# Mutating a minibinder against a Bacteroidota nitroreductase

The target was a nitroreductase from Bacteroidota, possibly a single domain of the full protein.

Target sequence: MVNEAEKLKELHEAYPREWFRKAPQVIVICGDHETAWKRGNDGKDHTDIDVAIATDHITLRAAELGLGTCWVCNFEPSKVVKALSLPGHIEPAVLLPIGRPEEAEIPPKKRKPLTDLVRFNGY

The site combined an exposed β-strand with neighbouring helices and loops. The starting design was a 90-residue minibinder.

Starting sequence: GSHLVIIVNMNGGDFALFSISDDDDEEYRITEPLQAFVPRDPDDDYLIVALGRNENGEYVVARLYADGSIEPEIVSEEEAERIYEKYAHQ

Computed backbone of the complex, before any changes:
């Protein structure tokens, strides 16, 4: 029987941050290099593009539902592979912690006036 | 508790391997993922809808809700087809 608490603990070691351990949900988005589309002309593997599209769809839907996400890429991939027993053609690409943010105030944005950002006929 | 959701993105669609902590009932476990969708219907309260089969070959639909809960359901082949058609053409 798979011990899910052990898998989650091992996953936390791939990106050892306290806030990440506290996230109520973590989605691991992987690419499958065996089934990924490859460009016919030069063989370019589109796994990373497909993963980015899927991840962005999830983050947009999460925002629609009032959830916060954080797109984590700087993790130790070998630790994720081990924690989840991933086959060699399955690459972990994104760790996506998801949860409700605490009540958030949207801070006032500091924006330069248009005259500071735009020049006509020269600086 | 925390939930671990694994999504493997494949050409032709997304699918997920679900892990449901503490309530992992073997008959509701997807062992053969078929497809996963991110719903676009504003009336849905789901983050992800995953479709697959358990080890007995029965169709399972798992819905990941915004509150983090996962509700798996064994469905008929006919219902599985209706779910696929709904989300494949959204």

All structures were computed, and every effect came from comparing predicted interfaces, with nothing measured. Initially, the binder's first strand paired with the target backbone from P24 to C30, while binder V38 and L47 lay against the target helix carrying R61. Each round mutated the incumbent, the best binder so far.

## Round 1

When V8P, R40Y and Y65R were introduced, the predicted verdict for binding was little change. Binder V8 had rested on target I90, whereas proline met target I29, D50, V51 and A54 in a shifted pose. Proline lacks a backbone NH, which may have encouraged the rearranged strand pairing. Binder positions 40 and 65 remained peripheral, and the incumbent stayed.

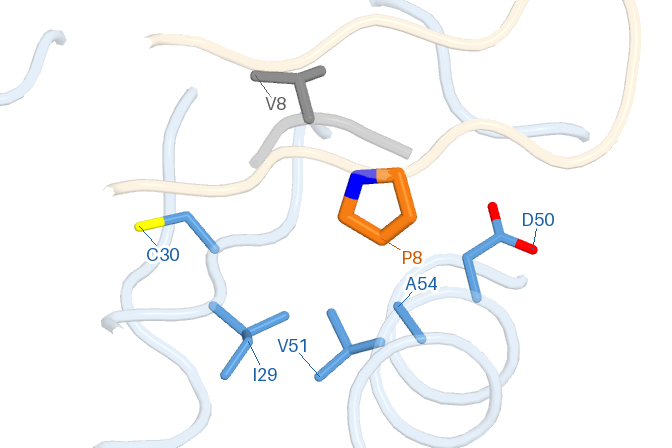
V8P near target I29, D50, V51 and A54, with the old binder overlaid on the new pose; old side chains are gray, new ones orange and target residues blue. Throughout, dashed lines are the polar contacts of just the one model drawn; some don't hold up in repeat predictions, and the text doesn't count them.

## Round 2

With I6N, I20V and L47W, the binder ranked far below the incumbent in predicted binding. No reliable pose emerged, so new contacts could not be assessed. Binder I6 had packed against target L84, and binder L47 against target R61, A62 and L65. A polar residue at the first spot or a bulky one at the second could have disrupted that packing. The mutations were dropped.

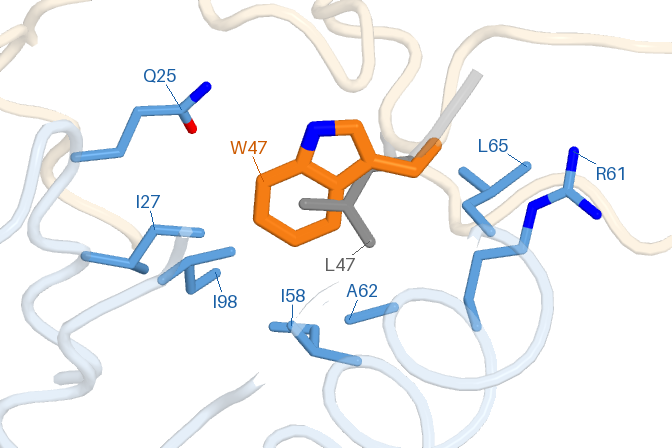
L47W with target I58, R61, A62 and L65.

## Round 3

As long as I70L was the only change, the binder was expected to track the incumbent closely. Neither residue touched the target consistently, and despite small contact changes elsewhere, this conservative swap was not kept.

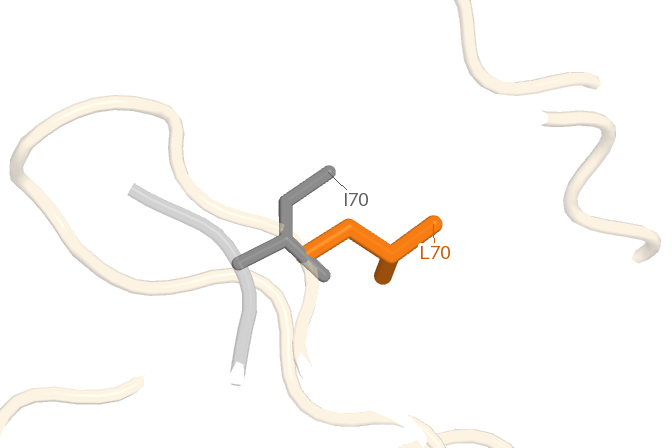
I70L, with no target residue close enough to be drawn.

## Round 4

Carrying S2N, L4H and L64I, the binder was predicted to bind less readily. Binder position 2 lost its hydrogen bond to the backbone of target A23, and position 64 lost its packing on target Q25. Histidine at position 4 no longer reached target K7, L11, V28 or L84, which leucine had grazed. A new salt bridge from binder R29 to target E4 apparently did not compensate, and the set was discarded.

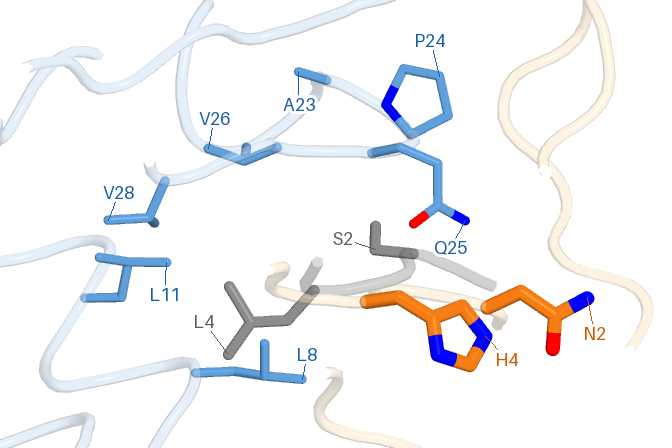
L4H and S2N near target A23, P24, Q25 and V26.

## Round 5

For the variant with S2W, L47W and D67T, predicted affinity was far lower than the incumbent's. Binder W2 traded the hydrogen bond with target A23 for packing on target L8, while W47 spread across target I27, I58, R61, L65, L67 and I98. However, binder H3 and V5 lost backbone bonds to the target strand. The added bulk may have displaced that pairing, and the incumbent stood.

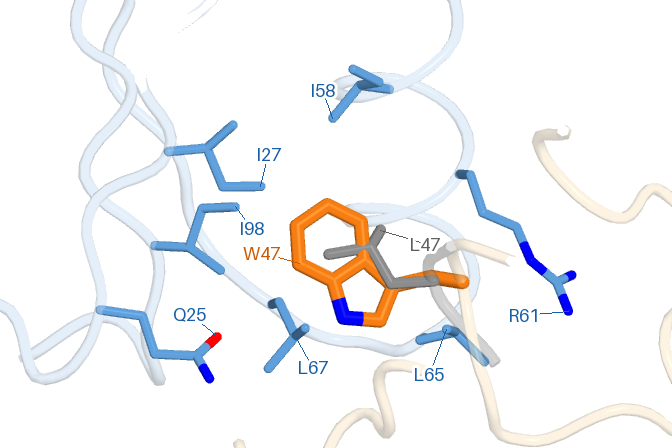
L47W among target I27, I58, R61, L65, L67 and I98.

## Round 6

D45P, L47A and G68K together weakened predicted binding. Binder A47 only brushed target R61 and L65, where leucine had packed firmly, suggesting that alanine was too short. Binder P45 stayed marginal, and K68 gained a backbone hydrogen bond to target Q25. Binder N9 also lost its bond to target D50. None was retained.

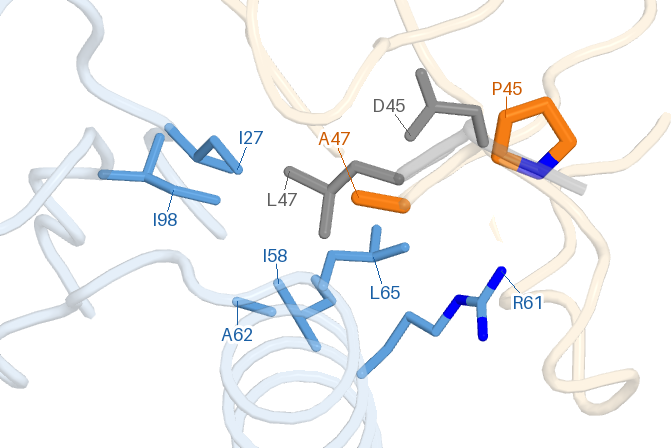
L47A and D45P near target R61, A62 and L65.

## Round 7

When I7F was introduced, the computed verdict was essentially no change. Binder I7 had packed on target I27 and formed backbone bonds with target V28 and C30, but phenylalanine merely grazed C30. These losses did not explain the even result. Isoleucine stayed.

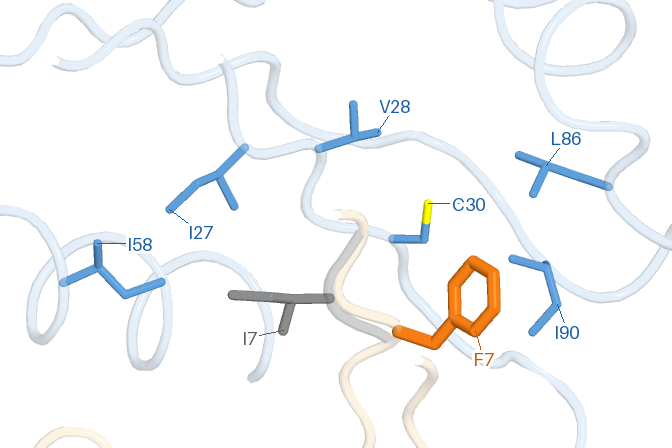
I7F near target I27, V28 and C30.

## Round 8

With N11H, L34I and I70L, the binder ranked above the incumbent in predicted binding and replaced it. Position 11 gave up faint contacts with target T35 and W37, and none of the new residues touched the target steadily. Binder L47 gained packing on target I58, while V5 and V8 each lost an interaction. The contacts offered no clear explanation, although I70L alone had been neutral.

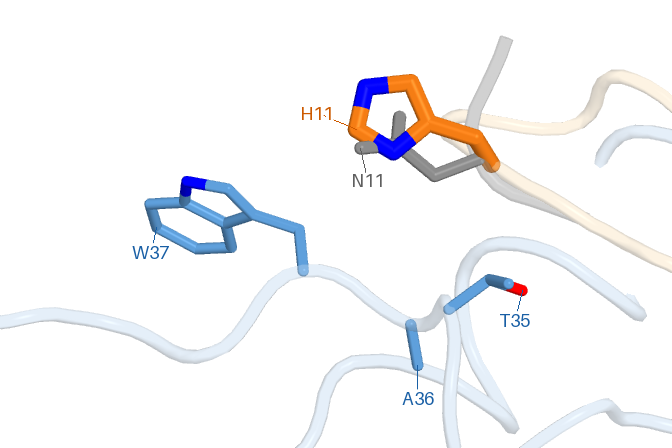
N11H near target T35, A36 and W37.

## Round 9

As long as P39A was included, the binder was expected to underperform the incumbent. Alanine preserved the backbone hydrogen bond to target R61, and binder R40 even gained contacts with target H57. Proline restricts backbone motion, so its value may have lain in holding this loop in shape. It was kept.

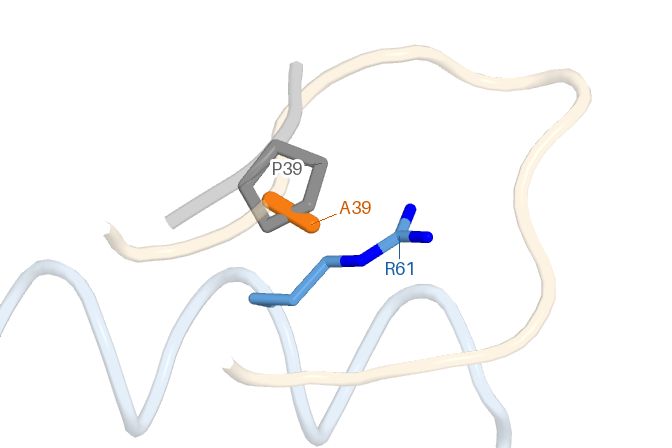
P39A beside target R61.

## Round 10

Carrying H3I, the binder was predicted to bind much as before. Histidine had been only lightly in contact with target E4, Q25 and V26. Isoleucine packed on target K7, L8 and L11 and made a backbone hydrogen bond to target E4. This extra nonpolar contact brought no clear advantage and was not adopted.

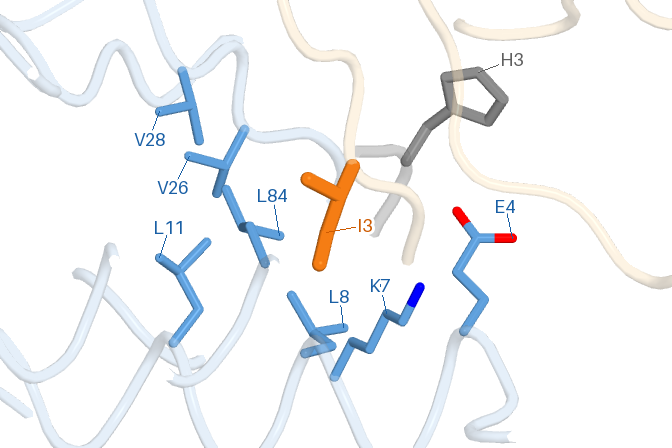
H3I near target E4, K7, L8 and L11, with the old binder overlaid on the new pose.

## Round 11

For variant H3R, predicted affinity was higher, making it the new incumbent. In place of histidine's light contacts, arginine formed a salt bridge with target E4, packed on target Q25 and made backbone bonds with target P24 and V26. Binder L4 also settled against target E4 and L8. Since isoleucine had not helped, a long, positively charged side chain probably suited this position by reaching the glutamate while the backbone stayed paired.

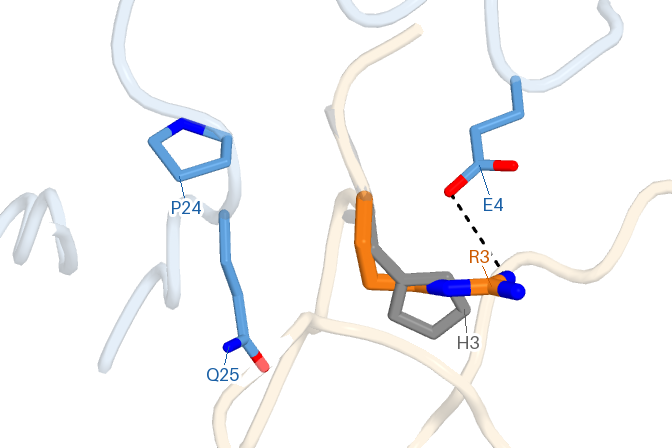
H3R with target E4, P24 and Q25.

## Round 12

V5Y, H11G and F15M together strengthened predicted binding, and all were carried forward. Binder Y5 kept the backbone bonds to target V26 and V28 but lacked valine's packing on target I27. Binder G11 gave up histidine's packing on target W37, and M15 only skimmed target A54. Elsewhere, binder R3 gained packing on target E4 and P39 bonded to target R61. The benefit may have been indirect and could not be assigned to one mutation.

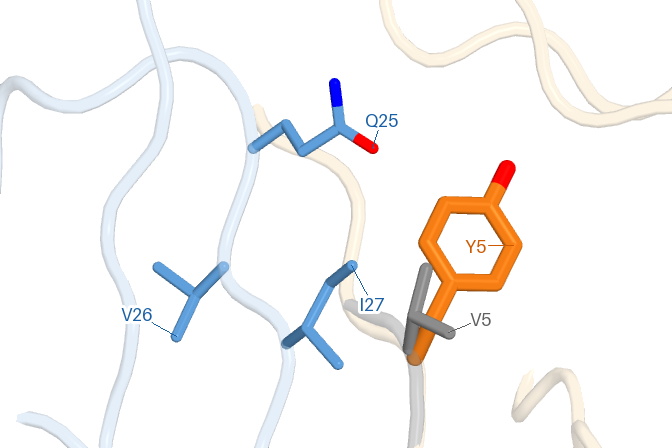
V5Y beside target Q25, V26 and I27.

## Round 13

When R3H, M10V and D44E were introduced, the predicted verdict was severe impairment. Binder H3 retained the backbone pairing but lost the salt bridge and packing with target E4. Binder V10 and E44 kept their backbone bonds to target T35 and R61, respectively. Given round 11, losing arginine probably contributed, though the other mutations may also have mattered. The incumbent remained.

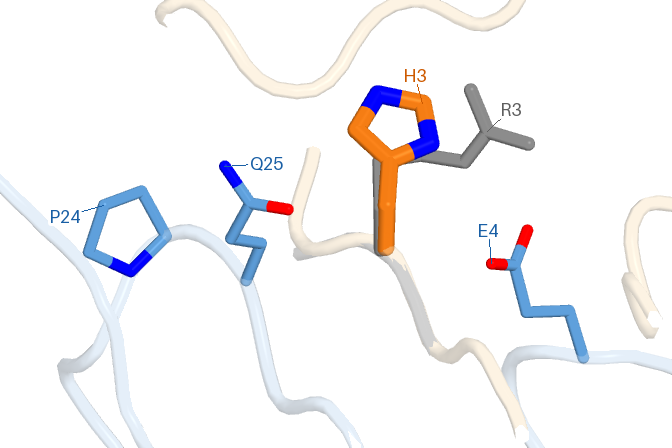
R3H with target E4, P24 and Q25.

## Round 14

With L4K, Y46L and L64K, the binder ranked far below the incumbent in predicted binding. Binder L4 had bonded to target E4 and packed on target K7 and L8, whereas lysine only grazed target V26. Binder S2 and R3 lost contacts too, suggesting that leucine helped seat the start of the strand. Binder L46 kept the backbone bond to target R61, and K64 gained contacts with target Q25 and I27. The set was rejected.

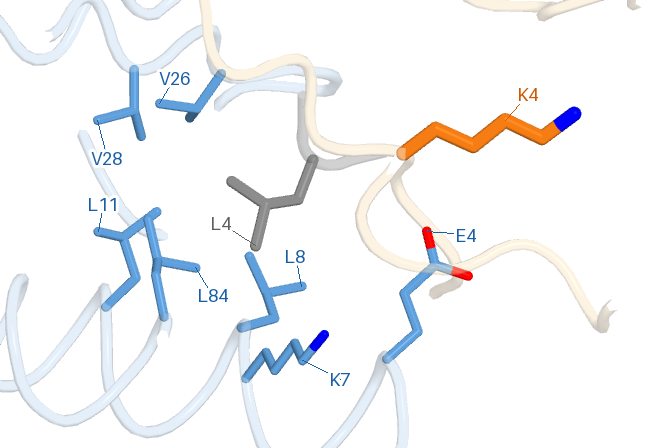
L4K near target E4, K7, L8 and V26.

## Round 15

As long as M15N, D22N and P39R were included, the binder was expected to fall short of the incumbent. Position 15 remained marginal. Binder N22 still packed on target M1 but exchanged contact with target N3 for a hydrogen bond to the target V2 backbone. Binder R39 lost proline's backbone bond to target R61. As in round 9, removing proline may have loosened the loop, and nothing was kept.

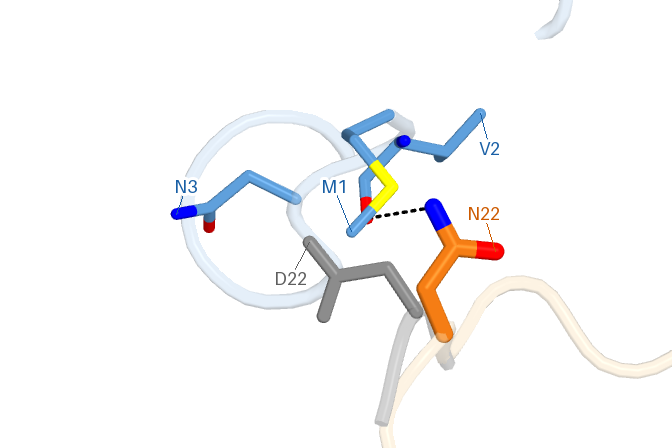
D22N beside target M1, V2 and N3.

## Round 16

Carrying L4R, Y5A and Y46E, the binder was predicted to bind far less readily. The pose shifted, with binder R4 leaving leucine's place against target K7 and L8 for target Q25 and V26. Binder A5 lacked tyrosine's backbone bonds to target V26 and V28, while E46 still bonded to target R61. The strand appeared to have slipped out of register, and the variant was dropped.

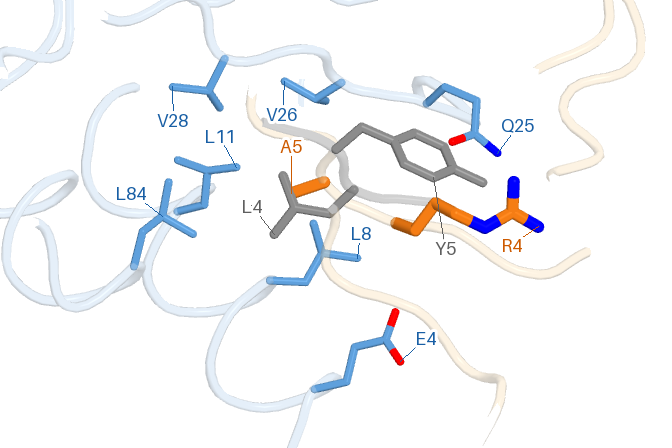
L4R and Y5A near target E4, L8, Q25, V26 and V28.

## Round 17

For the variant with G11Y, D45W and G68Q, predicted affinity was far lower. Unlike the glycines they replaced, binder Y11 packed on target W37 and Q68 on target P24 and Q25, while W45 remained peripheral. However, binder R3, I7 and M10 lost contacts with target E4, I29 and T35, respectively. The larger residues may have strained the fit, and the incumbent was retained.

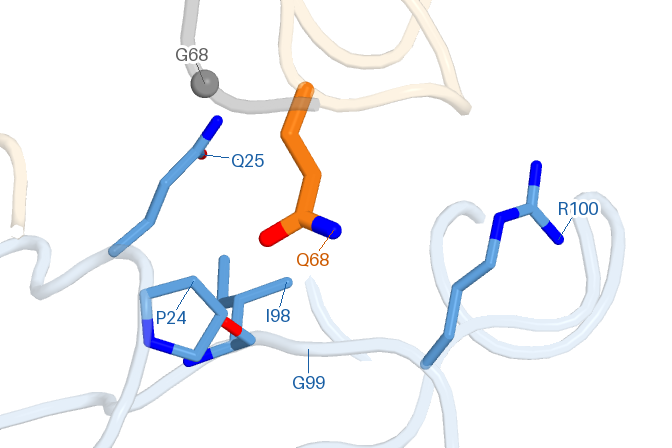
G68Q beside target P24 and Q25.

## Final design and target preferences

The best design came from round 12 and ranked far above the start in predicted binding, with a confidently modelled interface. Its net mutations were H3R, V5Y, N11G, F15M, L34I and I70L.

Final sequence: GSRLYIIVNMGGGDMALFSISDDDDEEYRITEPIQAFVPRDPDDDYLIVALGRNENGEYVVARLYADGSLEPEIVSEEEAERIYEKYAHQ

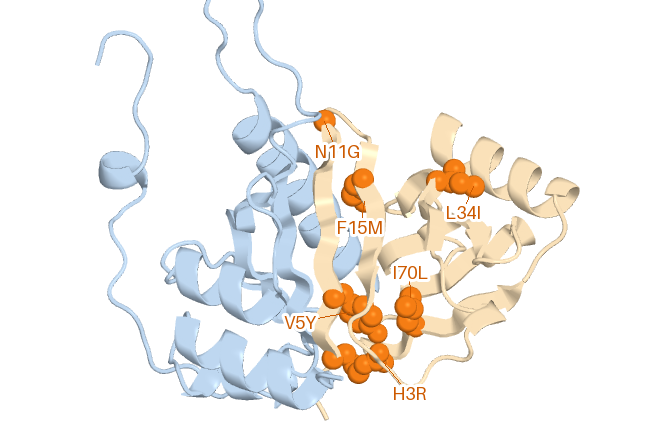
The final complex, with the target in pale blue, the binder in pale orange and side chains differing from the start as orange spheres.

The predictions favored a binder strand paired along target P24 to D32, chiefly through the backbones of binder positions 3, 5, 7 and 9. Arginine at position 3, facing target E4, was the only mutation shown to help on its own. Nonpolar residues completed this surface, with binder L4 on target K7 and L8, I6 on target L84, I7 on target I27 and I29, and V8 on target I90. Positions 7 and 8 tolerated some change.

At the target's R61 helix, the predictions favored binder V38, a medium-sized hydrophobic residue such as leucine at position 47, and proline at 39, in a loop whose backbone bonded to R61.

They disfavored replacing binder P39 and, on evidence from combined mutations only, polar or basic residues at position 4, tryptophan or alanine at 47, and larger residues in place of G68. Additional contacts often accompanied weaker predicted binding when existing strand contacts were lost.